How does a protein grip a surface where charged side chains sit right beside aromatic rings? The site here, on protein YffB from Alphaproteobacteria, spreads that mixture over helix, strand and loop, so a binder must cover greasy surface while giving polar groups suitable partners.

The target sequence is: MVTLYGIKNCDTMKKAWSWLDAHEISYTFHDYRVSGIDKPKLEAWCRELGWEKVLNKGSTTFRELPEADRQGLDEKKAIALMLAQPTMIKRPVLDLGDRRILAFKPDVYAAAFSRAR

The starting binder, a nanobody, is: EVQLVESGGGLVQAGGSLRLFCAASGFTDDTGSMAWLRQAPGKRREWVATINFFGTPFYADSVKDRFTISRDNAKNTVSLQMNSLKPEDTAIYFCARKEQFFSIRLPESYDYWGQGTQVTVSS

Predicted complex (target, then binder):
């Protein structure tokens, strides 16, 4: 099962979504704003990818946090922030079952579906 | 209650144009792809065009450059502008919606269907 995680109103989400459609990939969409994310899943993503890559420090949500909340970041604090406000999670995240791909690059997506499908 | 209602079908001369409309209602998830498929007499249902949530269109090769699919998410409507119509375009045209992310080109990928509208292109 392939799952695309993110939000609806994002240009990078449009690119990833439309790429998957154009290439006939079967996938489901998980909207962070509707369904959040469960803690065990986010913990697993952080172990696999590193919390620094999963946390979107460039998001408006993160930049608008109080200064105290943005200081002293580690994995535990980053997970707590992202669980409380999932719009701070990187988007898109493409979940292939066995691994995750962050962000969208057409050549990275193409390589992921060439033979592993 | 989920509904898809087509309109705009009819009889037209070869080379002519028609515009089909589909009104969607009762859906709580707005991310579904909307599509037009068609079935000519004695043939299998055939994919024509799909438009995803973001408005990206996809077309079957046989209609590319002649048909234009468009979507208004705020009104939950989709339309198909059909230009340069040929007799082989004669079919019942169905509005369809998929909420599961399977192939956009396979009829079995679509979860909801309208009743269809007849398009007849005379030579």
């Amino acid at each position: 099962m392939v799952t695309l995680y993110g939000i609806k109103n994002c240009d990078t989400m449009k690119k990833a979504w439309s790429w998957l459609d154009a290439h006939e990939i079967s996938y489901t969409f998980h909207d962070y704003r509707v369904s959040g994310i469960d803690k065990p899943k986010l913990e697993a993503w952080c172990r696999e990818l590193g919390w620094e890559k999963v946390l979107n420090k460039g998001s408006t949500t993160f930049r608008e946090l109080p200064e105290a909340d943005r200081q002293g970041l580690d994995e535990k604090k980053a997970i707590a922030l992202m669980l409380a406000q999932p719009t701070m999670i990187k988007r898109p995240v493409l979940d292939l079952g066995d691994r995750r791909i962050l962000a969208f690059k057409p050549d990275v997506y193409a390589a992921a579906f060439s033979r592993a499908r | 209650e989920v509904q898809l209602v087509e309109s705009g079908g009819g009889l037209v001369q070869a080379g002519g144009s028609l515009r089909l409309f589909c009104a969607a209602s009762g859906f709580t998830d707005d991310t579904g792809s909307m599509a037009w498929l068609r079935q000519a007499p004695g043939k299998r249902r055939e994919w024509v065009a799909t438009i995803n949530f973001f408005g990206t269109p996809f077309y079957a090769d046989s209609v590319k450059d002649r048909f234009t699919i468009s979507r208004d998410n705020a009104k939950n409507t989709v339309s198909l502008q059909m230009n340069s119509l040929k007799p082989e375009d004669t079919a019942i045209y169905f509005c369809a919606r998929k909420e599961q992310f399977f192939s956009i080109r396979l009829p079995e990928s679509y979860d909801y269907w309208g009743q269809g509208t007849q398009v007849t292109v005379s030579s």

Numbering runs sequentially along each chain, not by an antibody scheme. Every structure and outcome comes from computational prediction, and none from an assay. Each design adds a mutation to the incumbent, the best design so far, and is compared with it.

## F53L in CDR2

In the model, does F53L tighten or loosen the complex? It loosens it greatly. The binder's F53 rests against the target's K8, whereas leucine yields no reliable pose to inspect. Lysine has a long hydrocarbon stem, which a flat ring may cover better than a branched chain does.

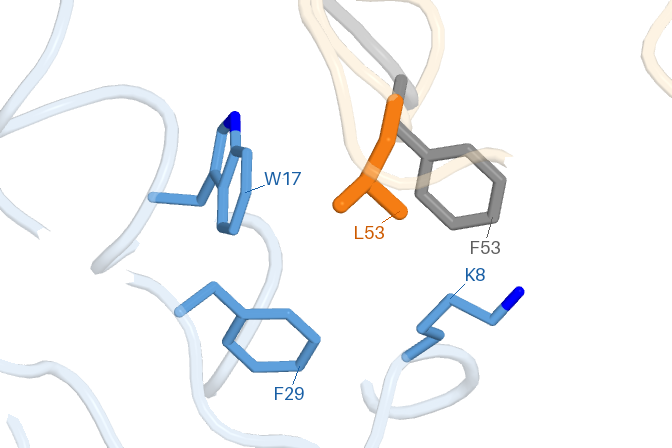
F53L near target K8, W17 and F29, with the old side chain gray, the new one orange and target residues blue. Only one of the repeated predictions is pictured each time, with dashes for its possible hydrogen bonds; the description keeps to bonds found in a majority of the models.

## F54H in CDR2

What's the verdict on F54H? Predicted binding hardly changes, so the incumbent stays. F54 lies against the target's K8, M13, K14 and W17. Histidine keeps the packing with K14 and W17, gives up M13 and hydrogen-bonds to the backbone of K8, apparently an even trade.

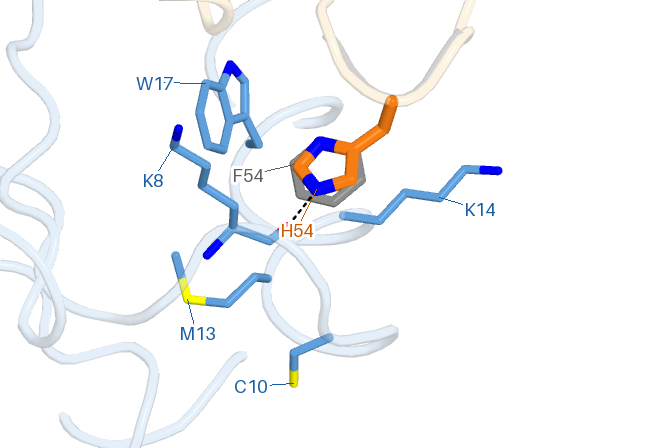
F54H among target K8, C10, M13, K14 and W17.

## T31L in CDR1

What would you expect from T31L? Expect much weaker binding. T31 tucks against the target's K8 and W17, and with leucine the binder cannot be placed with confidence. The longer side chain may simply lack room.

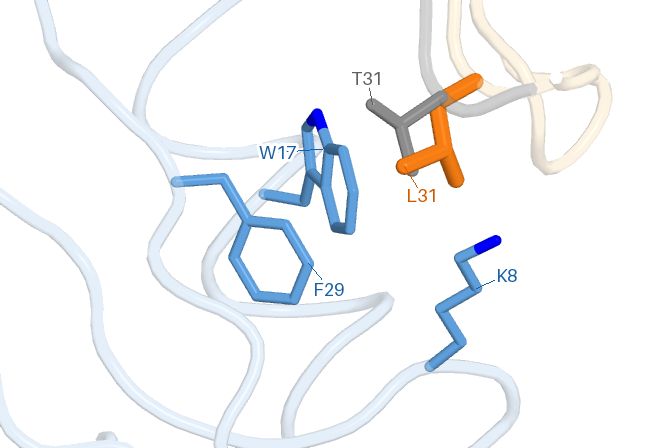
T31L beside target K8, W17 and F29.

## F102G in CDR3

Does F102G tighten or loosen the modelled complex? It tightens it greatly, and this design becomes the incumbent. F102 only grazes the target's I25 and S26; glycine brushes those and also D21, E24 and Y27. Such light contacts hardly explain the gain, but shedding a poorly used ring may let a more flexible loop settle closer.

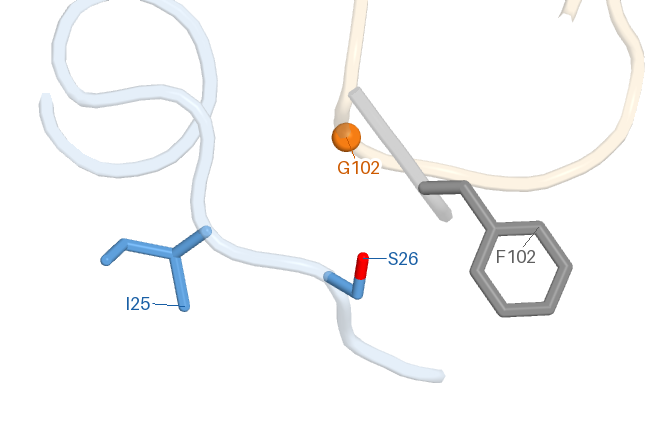
F102G beside target I25 and S26.

## F101Y in CDR3

With G102 in place, how does F101Y fare? Predicted binding is about the same, and F101 stays. Either ring lies against the target's W17, Y27, T28 and F29. The tyrosine design also shows a backbone hydrogen bond with Y27, but neither that nor the added hydroxyl brings a clear benefit.

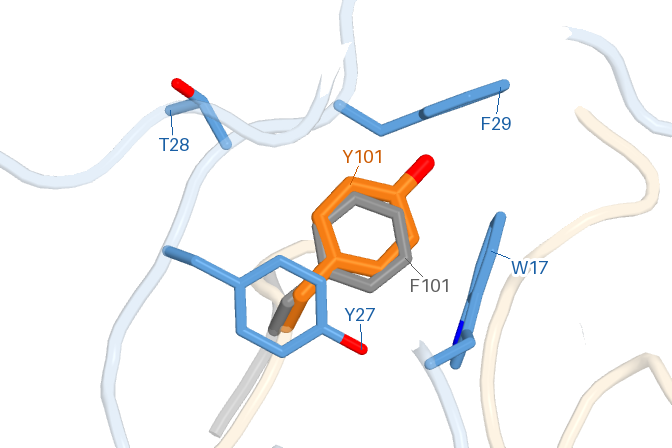
F101Y with target W17, Y27, T28 and F29.

## F58L in CDR2

What should we expect of F58L? Far weaker binding is predicted. F58 covers S18, D21 and A22 on the target's helix, while the leucine design finds no dependable pose. Leucine is also hydrophobic, so the ring's breadth and reach are probably what matter.

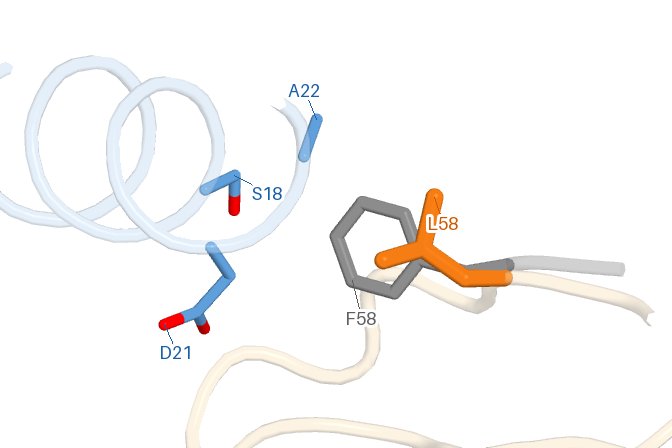
F58L near target S18, D21 and A22.

## I104A in CDR3

Is the computed complex tighter or looser with I104A? It is looser. I104 leans on the target's D21 while its backbone hydrogen-bonds to E24. Alanine retains only a faint touch on E24, which suggests that a larger side chain helps hold the backbone in position.

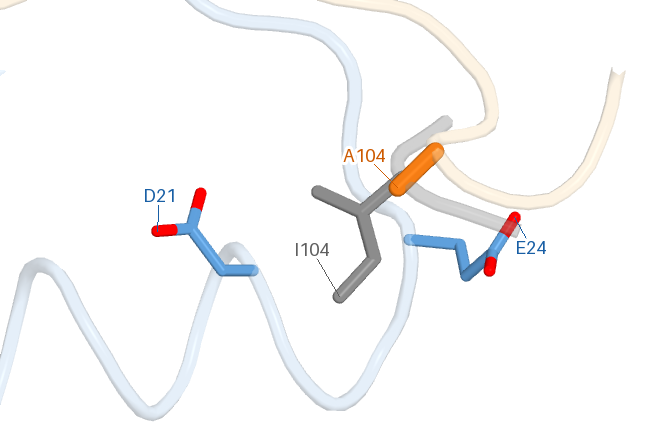
I104A beside target D21 and E24.

## F101W in CDR3

What's the verdict on F101W? It is unfavorable, with weaker predicted binding. Phenylalanine meets the target's W17, Y27, T28 and F29, but tryptophan sits against M1, S26 and Y27. The larger ring seems not to fit the original patch and settles elsewhere.

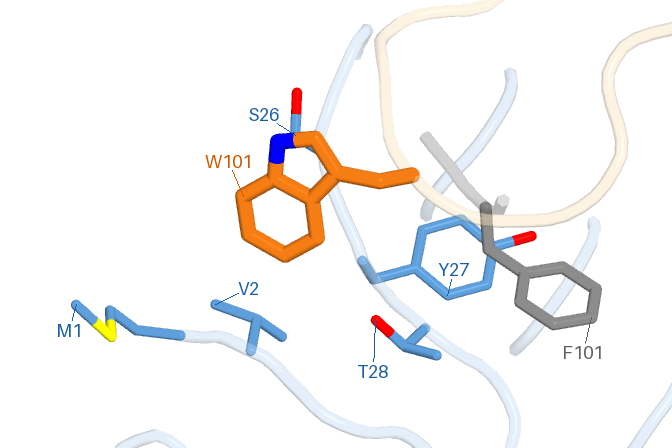
F101W, with the old binder laid onto the new pose, near target M1, V2, S26, Y27 and T28.

## I104Y in CDR3

What would you expect if we applied I104Y? Expect roughly unchanged binding, so isoleucine stays. Tyrosine preserves the contact with the target's D21 and the backbone hydrogen bond to E24, and adds packing against E24. There appears to be room for extra bulk but little reward.

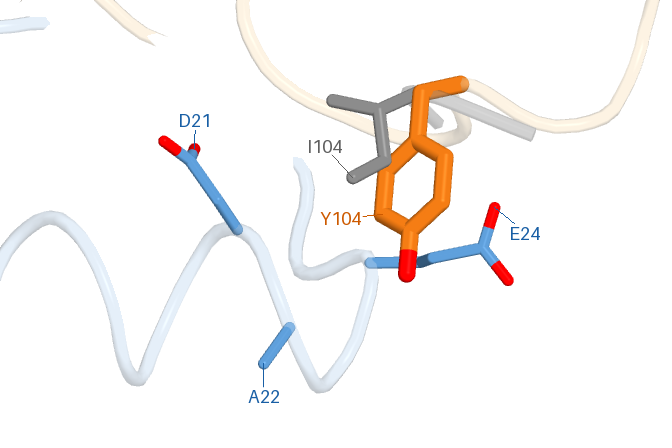
I104Y near target D21, A22 and E24.

## T56S in CDR2

Does T56S tighten or loosen the modelled complex? It loosens it. Threonine and serine each hydrogen-bond to the target's S18, but only threonine also packs against it. The missing methyl group probably supplies that contact, and may steady the hydroxyl too.

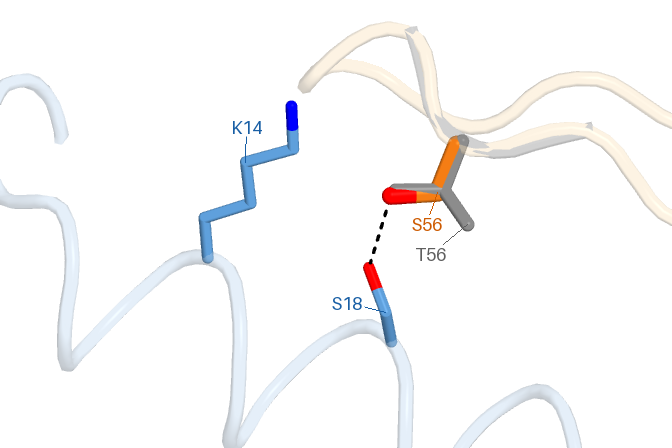
T56S beside target K14 and S18.

## F54I in CDR2

How does F54I fare? Predicted binding is far weaker. Isoleucine still reaches the target's K14 and W17 but loses K8 and M13. The damage spreads: binder T31 leaves target W17, binder F53 leaves target K8, and binder N52 loses its hydrogen bond to target S18. Since histidine is tolerated, a flat ring here may seat the neighboring residues.

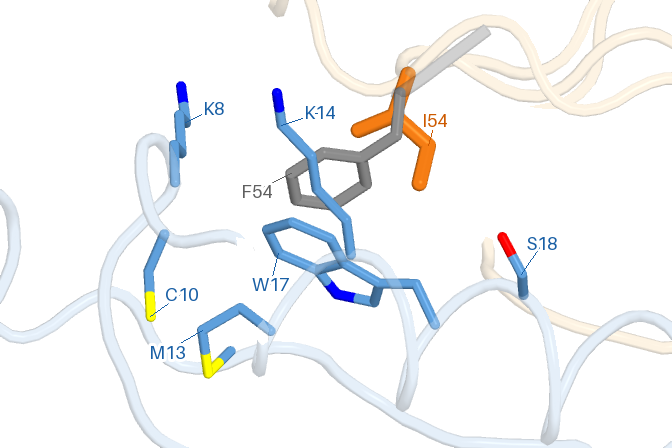
F54I among target K8, C10, M13, K14, W17 and S18.

## F53M in CDR2

What would you expect from F53M? Expect much weaker binding. In the incumbent, F53 touches the target's K8 and W17, and so does methionine, so the contacts leave the loss unexplained. Taken with leucine's result, it suggests a need for aromatic shape beyond mere greasiness.

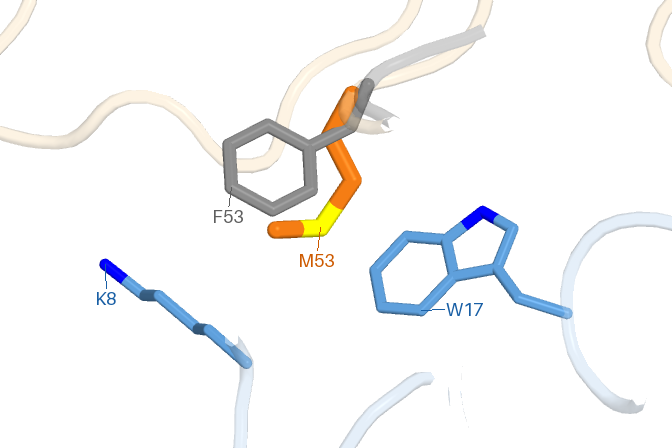
F53M beside target K8 and W17.

## T31Y in CDR1

In the model, does T31Y tighten or loosen the complex? It loosens it severely. Threonine's fit against the target's K8 and W17 gives way to no trustworthy pose. Tyrosine and leucine differ in chemistry but both outsize threonine, making crowding a plausible common cause.

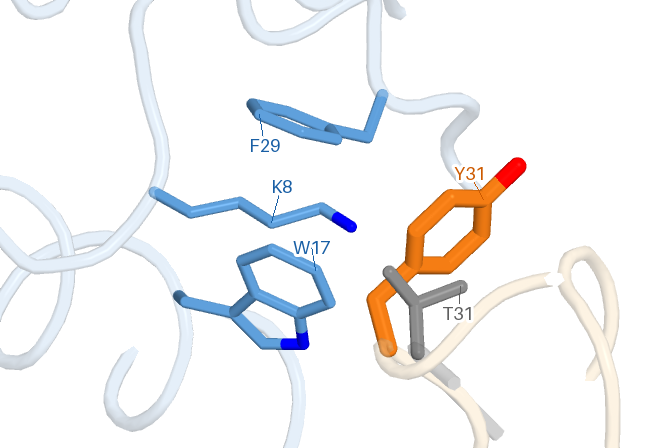
T31Y near target K8, W17 and F29.

## I104Q in CDR3

What's the verdict on I104Q? There is no real change in predicted binding, and the incumbent stands. Glutamine swaps packing against the target's D21 for a hydrogen bond to that residue's backbone, and the bond to E24 survives. Polar or greasy, each side chain tried that is larger than alanine seems to serve.

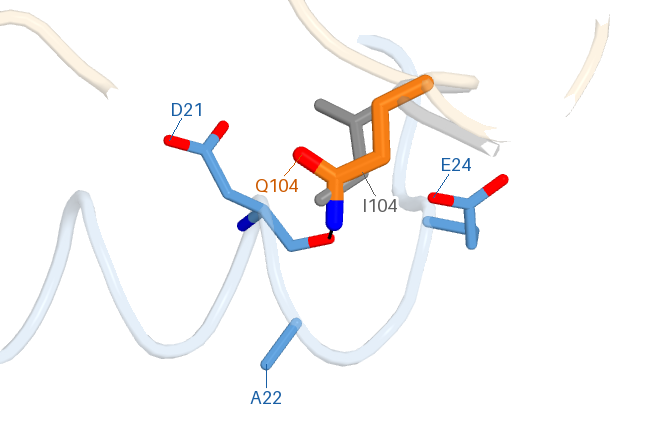
I104Q near target D21, A22 and E24.

## N52F in CDR2

What should we expect of N52F? Far weaker binding is predicted. N52 hydrogen-bonds to the target's S18 and D21, and with phenylalanine no convincing pose emerges. An amide can both donate and accept hydrogen bonds; the ring cannot replace it and may also crowd the helix.

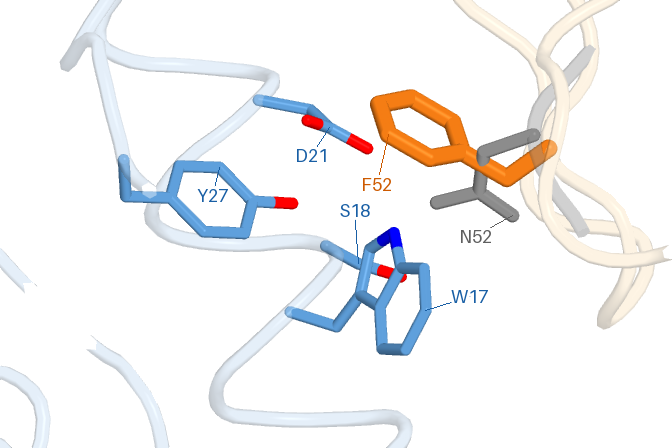
N52F, laid onto the earlier design's pose, near target W17, S18, D21 and Y27.

## F101G in CDR3

Does F101G tighten or loosen the computed complex? It tightens it, and the mutation is kept. The ring's packing against the target's W17, Y27, T28 and F29 disappears, but G101 pairs backbone to backbone with Y27, and binder G102 now does likewise with target I25. Binder I104 shifts its packing from target D21 to E24. The tyrosine design also has the Y27 bond, so the gain may come from the longer stretch of backbone pairing that glycine allows.

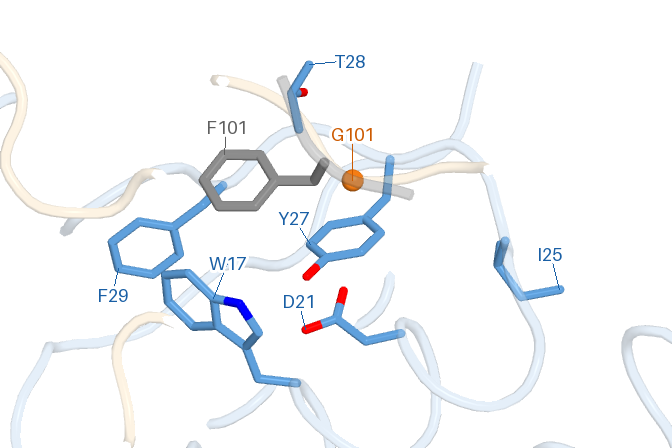
F101G among target W17, D21, I25, Y27, T28 and F29.

## The resulting design

The best design carries F102G and F101G. It ranks far above the start, and its interface is predicted with confidence.

Its sequence is: EVQLVESGGGLVQAGGSLRLFCAASGFTDDTGSMAWLRQAPGKRREWVATINFFGTPFYADSVKDRFTISRDNAKNTVSLQMNSLKPEDTAIYFCARKEQGGSIRLPESYDYWGQGTQVTVSS

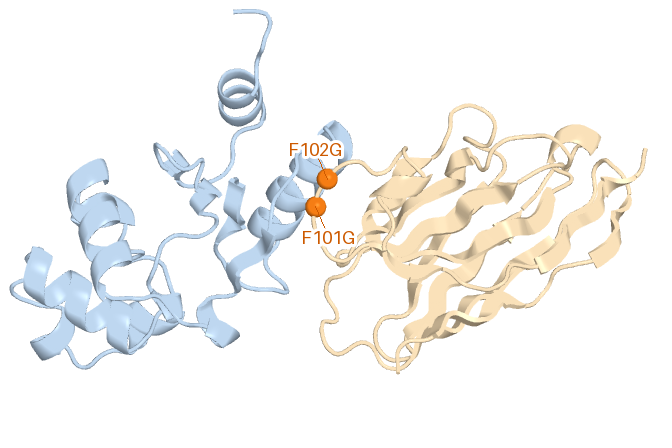
The whole final complex, with the target pale blue, the binder pale orange and the changes at 101 and 102 as orange spheres.

So what does this target want? Around its K8 and W17, the predictions favor phenylalanine at binder position 53, a flat ring such as phenylalanine or histidine at 54, and a compact threonine at 31. Binder D30 adds a salt bridge to K8, though no design tests it. Along the target's S18, D21 and A22, they favor a hydrogen-bonding asparagine at 52, threonine with its methyl group at 56, and phenylalanine at 58.

Along the target's E24 to Y27, the predictions favor glycines at binder positions 101 and 102, whose backbones pair with the target's. Position 104 accepts isoleucine, tyrosine or glutamine, flanked by the untested S103 and R105, which also engage E24. The changes that the predictions advise against are aliphatic replacements for the rings at 53, 54 and 58, added bulk at 31 or 52, tryptophan at 101, and trimming 56 to serine or 104 to alanine.